The target is the bacterio-opsin activator.

Target sequence: MKYARLRVHHDPERRHPMHSFEMHHDDIERATLLHWNTVLDGTNAMVFRIRGDPEPFRAKLDARAATVAYALTDPVDGVFYCCVRDRATDADRRYIDAFARGTLVVVPPVAFEPDGTTRVTLVGTPADIDAAVEALPAGMRATVESVGPYRRRAGPSGPRLTDRQREAVAAAVDCGYYDSPREGTVADVAAALDVAPGTAAEHLRKAEATLMRRAVGGATDA

Starting binder: MEFTPEERAELEAVAKRLQEIAKIIFEFMKENPPEDAEELLAALTNNLSNRMARAIVKIRERR

Here is the predicted structure of the unmutated complex.
């Protein structure tokens, strides 16, 4: 049993029409599937989180014969939610069936990337993951991007801290460097990391720059 | 409408498989603690529910 991250590639004719819509509209930046249910009448109920303009998305849903019902929230910081009930197509069923085998569990969210790929997180045996990849219908293929411990982070966009930068920030917090009044110094951080004070200061400066950019950028992330 | 003996056997086989999957996932979590156990348990519940619902839908579509 492993956590696996897959990247699924779709030929244009195998791609979901709403995903193709996302790819061709600058007003839709990113869509993720948060929840889905098979309804006993054979329709699918789904909840999406979408960064972009809801009006082009609404117009596409209104135009789609497969849409049974939907509701969109008003956007907050460029993000809205879509609750939709939809008639399952044969393509939808084949895609779902590929990942509904053996020990496989799909872990939300499912990311619909603007480049036309989907990113899926699974839990399962290596054998069942390989079987799912091989069972994908013609016009779809998947690659395993990573295997190992699942790390869920809110807003995976934006730069990460290096291990040394993270250690420096942790030491700075622990010694009171970020307290008011300040209780620790760069020298205390350097001692904790067993590095020169100039090295500790550089790690802190880079970490602070990364975190501050993310804090401003996080206000605009999905 | 009642399930036929064949339909009942099909649903019972699905239910038995779902029980085994749940057991396997709990053993996996015990040996590989997730960062977010609630998220994985919610995903497990949703996936098992959808597999049962799809089995029922397939039976209804054959009628």
């Amino acid at each position: 049993m492993k956590y696996a991250r897959l990247r699924v590639h779709h030929d244009p004719e195998r791609r979901h029409p709403m995903h193709s819509f996302e790819m061709h509209h600058d007003d839709i930046e990113r869509a993720t599937l948060l929840h889905w249910n098979t309804v006993l009448d054979g329709t699918n109920a789904m909840v999406f989180r979408i960064r972009g303009d809801p009006e082009p998305f609404r117009a596409k849903l209104d135009a789609r014969a497969a849409t049974v019902a939907y509701a969109l929230t008003d956007p907050v910081d460029g993000v809205f939610y879509c609750c939709v009930r939809d008639r399952a197509t044969d393509a939808d069923r084949r895609y779902i069936d590929a990942f509904a085998r053996g020990t496989l569990v799909v872990v939300p969210p499912v990311a619909f990337e603007p480049d036309g790929t989907t990113r899926v997180t699974l839990v399962g045996t290596p054998a069942d993951i390989d079987a799912a990849v091989e069972a994908l219908p013609a016009g779809m293929r998947a690659t395993v991007e990573s295997v190992g411990p699942y790390r869920r982070r809110a807003g995976p966009s934006g730069p990460r801290l290096t291990d040394r930068q993270r250690e420096a920030v942790a030491a700075a917090v622990d010694c009171g460097y970020y307290d008011s009044p300040r209780e620790g110094t760069v020298a205390d951080v350097a001692a904790a990391l067993d590095v020169a004070p100039g090295t500790a200061a550089e790690h802190l400066r880079k970490a602070e720059a990364t975190l501050m950019r993310r804090a401003v950028g996080g206000a605009t992330d999905a | 409408m009642e399930f036929t003996p064949e339909e009942r056997a099909e649903l019972e086989a699905v239910a038995k498989r779902l029980q085994e999957i749940a057991k396997i996932i709990f053993e996996f979590m015990k040996e590989n603690p997730p960062e977010d156990a609630e998220e994985l348990l919610a995903a497990l519940t949703n996936n098992l529910s959808n597999r049962m619902a799809r089995a029922i839908v397939k039976i209804r579509e054959r009628r």

All structures here are computer models, and every effect on binding is predicted from those models rather than measured.

With the binder mutations E35Y+L44R+E61D, predicted binding is far weaker than for the starting sequence, which remains the parent. On the binder's second helix, E35 and E61 normally form salt bridges with target R151 and R93, while L44 grazes target V105. The variant cannot be placed reliably. Removing one acid, shortening another and putting a charge beside a valine could each contribute.

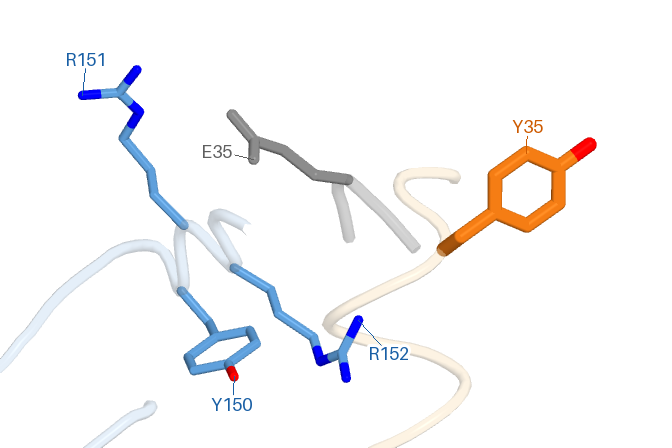
E35Y, superimposed on the parent's pose near target Y150, R151 and R152, with the old side chain gray, the new one orange and target residues blue. Here and below, any dashes link polar atoms that lie close in one sampled model; the text follows the consensus of the predictions, so the two can differ.

R51Y+R60Y also lowers predicted affinity sharply and is discarded. Binder R51 hydrogen-bonds to the target backbone at R101, G102 and L104, and binder R60 does so at L40. No dependable structure emerges for the variant, but a rigid tyrosine probably cannot reach backbone carbonyls as a flexible, donor-rich arginine does.

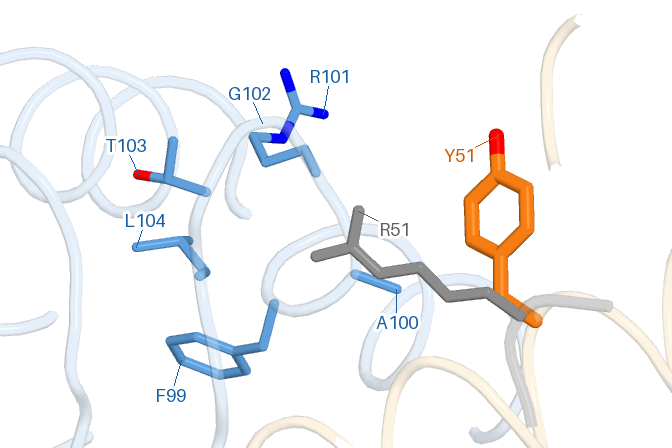
R51Y, superimposed on the parent's pose beside target F99 through L104.

F28I+E35K is expected to hurt greatly, so the parent sequence stands. F28, on the binder's first helix, rests against target M1, Y3 and V123, a surface that isoleucine may cover less well. Lysine at 35 would turn attraction to target R151 into repulsion. Both explanations are tentative because the variant's position on the target is uncertain.

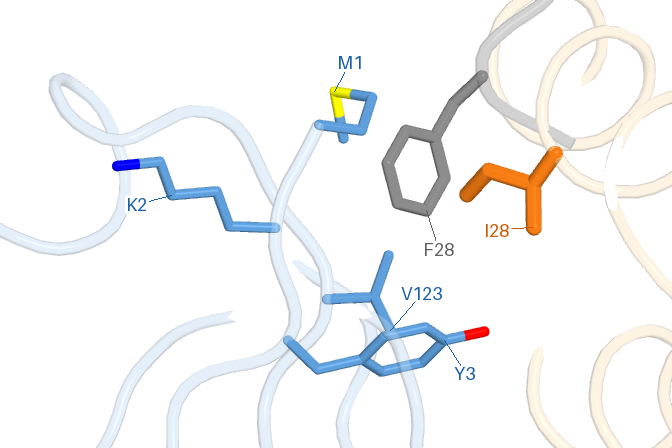
F28I with target M1, K2, Y3 and V123.

I21V+A53K gives stronger predicted binding and becomes the parent sequence. Where A53 only touches target T38, lysine lies along T38 and L40 and hydrogen-bonds to N37 and the T38 backbone. Binder residue 21 moves from target G102 to T103, and binder R51 loses its bonds to R101 and L104. Lysine's long hydrocarbon stem and polar tip plausibly suit this strand, although the valine may share the credit.

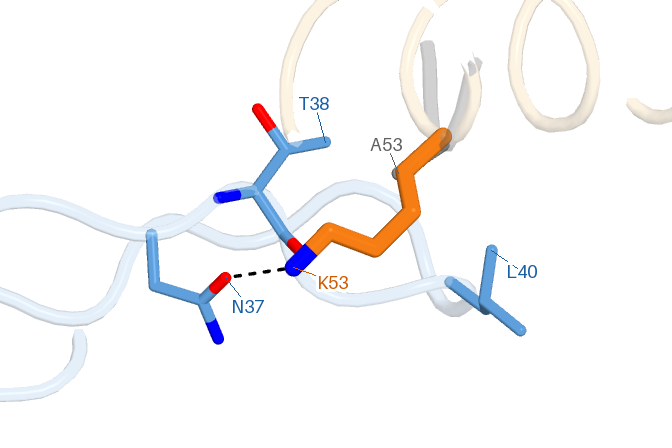
A53K with target N37, T38 and L40.

Predicted affinity is essentially unchanged by F26I+P34D, which is not kept. Neither side chain at 26 engages the target consistently, and position 34 merely trades a glancing contact with target Y3 and Y150 for one with R151. Elsewhere, binder L40 gains contact with target V123 while binder F28 loses target K2.

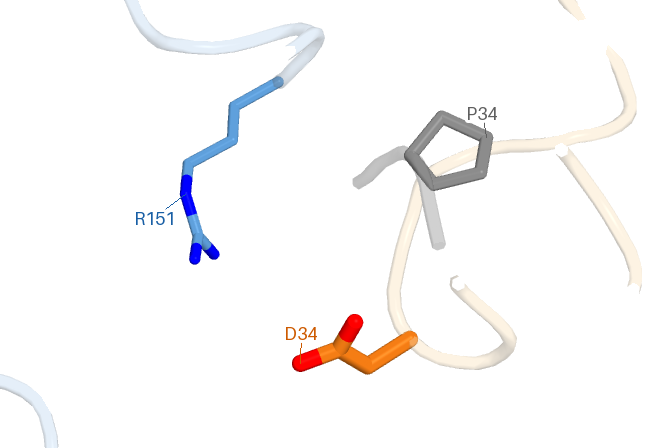
P34D near target R151, with the parent superimposed on the variant's pose.

The modelled interaction gets weaker with P34T+K58E, and the variant is dropped. Binder K58 forms a salt bridge with target D97, whereas glutamate sets one negative charge beside another. That repulsion is the likeliest cause, though T34 also gives up the proline's faint contacts. New packing of binder D36 on target Y150, and of binder L40 on target V123, apparently does not compensate.

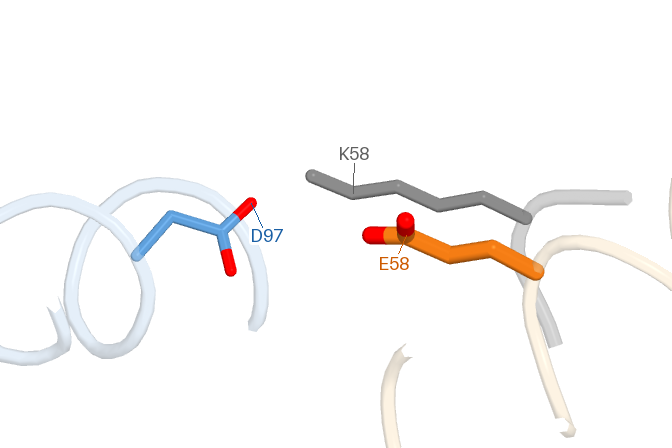
K58E with target D97.

I25Y+F28D raises predicted affinity and is carried forward. I25 contacts only target V105, but tyrosine spreads across M1, T103, V105 and V123 and hydrogen-bonds to the backbone of T103 and V123. A ring tipped with a hydroxyl seems well matched to a nonpolar patch bordered by exposed backbone. D28 gives up target K2, Y3 and V123, keeps M1 and hydrogen-bonds to Y150, which binder M29 and L40 now also touch. The small aspartate may make room for the tyrosine, so the gain belongs to the pair.

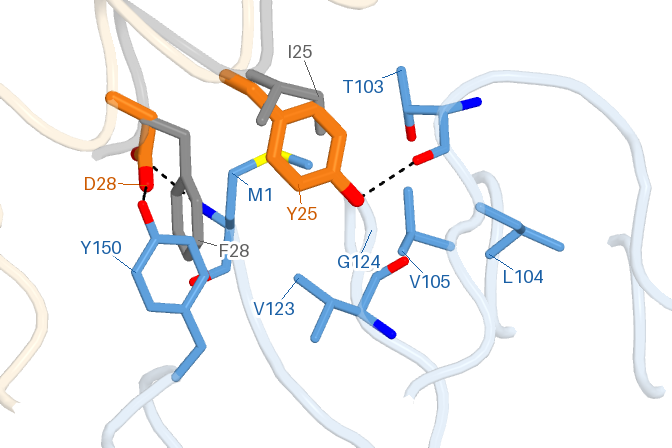
I25Y+F28D with target M1, T103, V105, V123 and Y150.

For D36T+N46F, predicted binding is far weaker, and neither mutation is retained. In the parent sequence, D36 has no consistent partner, while N46 hydrogen-bonds to the backbone of target W36. Phenylalanine cannot make that bond and may crowd the strand, although the variant yields no trustworthy complex in which to check.

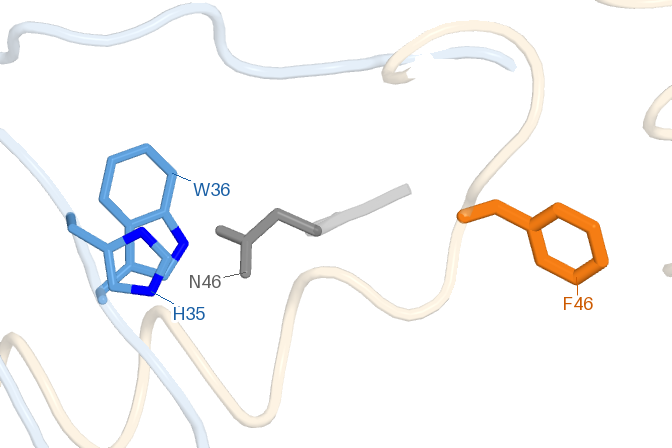
N46F, superimposed on the parent's pose beside target H35 and W36.

V21E+E35Q+N47L is expected to hurt severely and is set aside. Binder V21 sits against target T103, E35 skirts target R151, R152 and R160, and N47 lies on target V105 while bonding to the V106 backbone. The variant's binding mode is unresolved. Leucine's inability to hydrogen-bond through its side chain, a partly buried charge at 21 and the lost charge at 35 are all possible penalties.

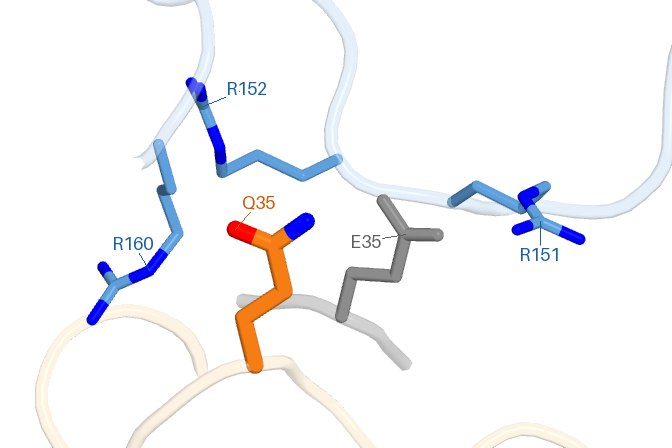
E35Q, superimposed on the parent's pose near target R151, R152 and R160.

I24L+E61K leaves predicted binding about the same, and the parent sequence is retained. Leucine makes looser contact with target M1 than isoleucine does. K61 replaces the salt bridge to target R93 with a like-charge approach, and binder R54 loses its bridge to target D97. These losses do not explain the neutral result, which suggests that the pairing at 61 is dispensable.

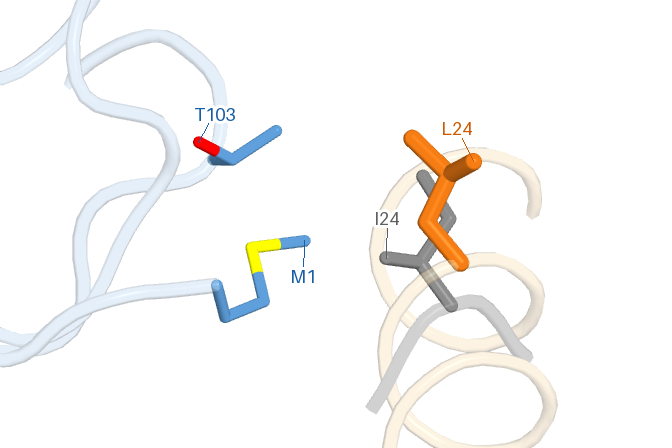
I24L with target M1 and T103.

Predicted affinity is much lower for V21G+E35F+R54S, which is rejected. Glycine loses the contact with target T103 and generally destabilizes helices. S54 hydrogen-bonds to target T38 but forfeits the arginine's salt bridge to D97. F35 lies against target R151 and R152 without offering them a countercharge. Target Y150 also loses its hydrogen bond to binder D28 and its contact with M29, so the damage may be widely spread.

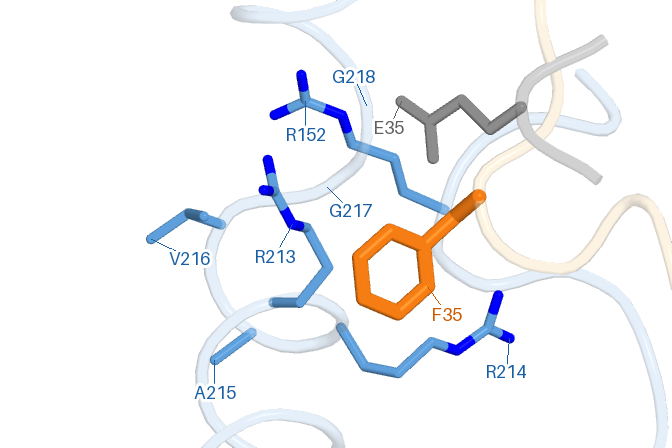
E35F with target R152 and R213 through G218.

E27K+N32M+S49A is expected to help, and this variant becomes the parent sequence. In the binder's loop, N32 only brushes target Y150, whereas methionine settles against it as binder M29 loses that contact. Methionine's flexible, sulfur-containing side chain often pairs well with aromatic rings. Positions 27 and 49 have no lasting target contact before or after, but could contribute indirectly, for example through alanine's preference for helices.

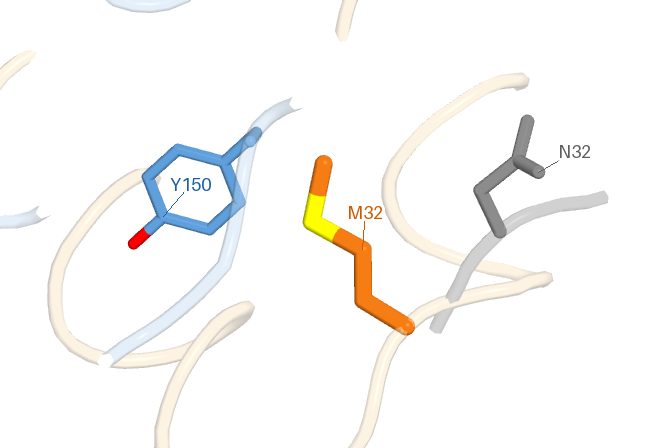
N32M beside target Y150, with the parent superimposed on the variant's pose.

I24Q+K53Q weakens the modelled interaction and is not adopted. Q24 still contacts target M1, as isoleucine does. Q53 keeps only target L40, losing the lysine's packing on T38 and its hydrogen bonds to N37 and the T38 backbone. This points to lysine's reach and charged tip as useful, though added polarity at 24 may also cost something.

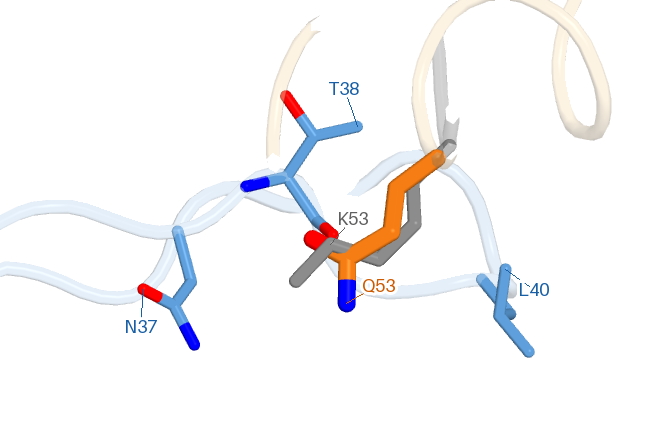
K53Q with target N37, T38 and L40.

With E39W+R51Q+E61K, predicted affinity falls steeply, and the parent sequence stays. Q51 retains target A100 but loses the arginine's contact with R101 and its bond to the G102 backbone. W39 leans on target P156, where glutamate lightly touches Y3, V107 and P156. K61 bridges to target D90 while lying near the like-charged R93. Since E61K is tolerated alongside I24L, suspicion falls on the other mutations, particularly R51Q.

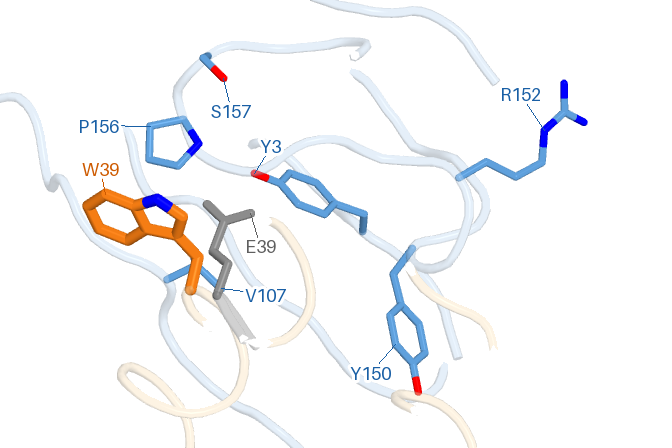
E39W with target Y3, V107, Y150, R152, P156 and S157.

Predicted binding is weaker with Y25F+D36E+E61S, so it is not carried forward. Phenylalanine covers much the same patch as tyrosine but, lacking the hydroxyl, loses the backbone bonds to target T103 and V123. In this parent sequence, D36 bonds to the backbone of target R152 and forms a salt bridge with R160; the longer glutamate instead rests against Y150 and R151. S61 loses target R93, and binder L40 leaves Y150. The missing polar bonds at 25 and 36 are plausible causes, but their effects cannot be separated.

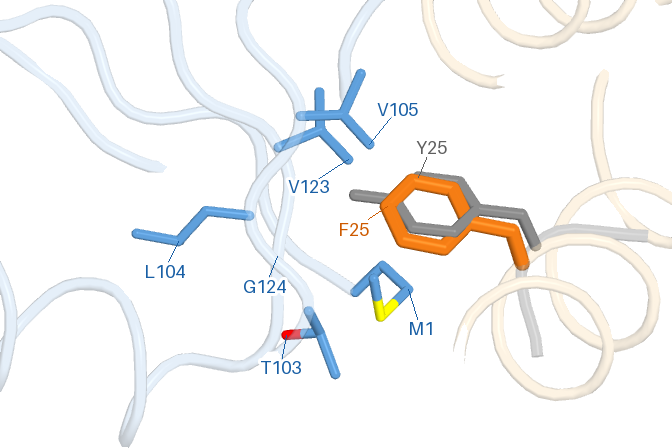
Y25F with target M1, T103, L104, V105, V123 and G124.

The best design carries I21V+I25Y+E27K+F28D+N32M+S49A+A53K. Its interface is modelled with confidence, and its predicted binding is far stronger than that of the starting binder.

Final binder: MEFTPEERAELEAVAKRLQEVAKIYFKDMKEMPPEDAEELLAALTNNLANRMKRAIVKIRERR

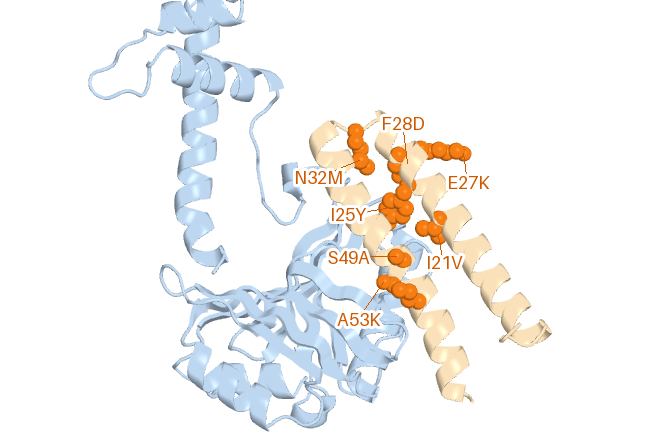
The final complex, with the target pale blue, the binder pale orange and the mutated side chains as orange spheres.

The predictions favor a binder that hydrogen-bonds to this target's exposed backbone and covers the nonpolar surface alongside it. On the first helix, that means tyrosine at 25, introduced with a small aspartate at 28, and aliphatic residues at 21 and 24 against target T103 and M1. Binder M32 and L40 supply hydrophobic contact with target Y150. On the second helix, compact amides at 46, 47 and 50 meet the backbone of target W36, T38 and V106, while long basic side chains at 51, 53 and 60 reach that of G102, T38 and L40.

The predictions also favor complementary charge: acids at binder 35 and 36 near target R152 and R160, and bases at 54 and 58 near target D97. Positions 26 and 61 appear more tolerant. The changes to avoid are hydrophobic replacements for N46 or N47, loss of R51, K53 or the Y25 hydroxyl, removal of the charge at 35, and an acid facing D97. Because every variant combines mutations, each of these preferences remains an inference.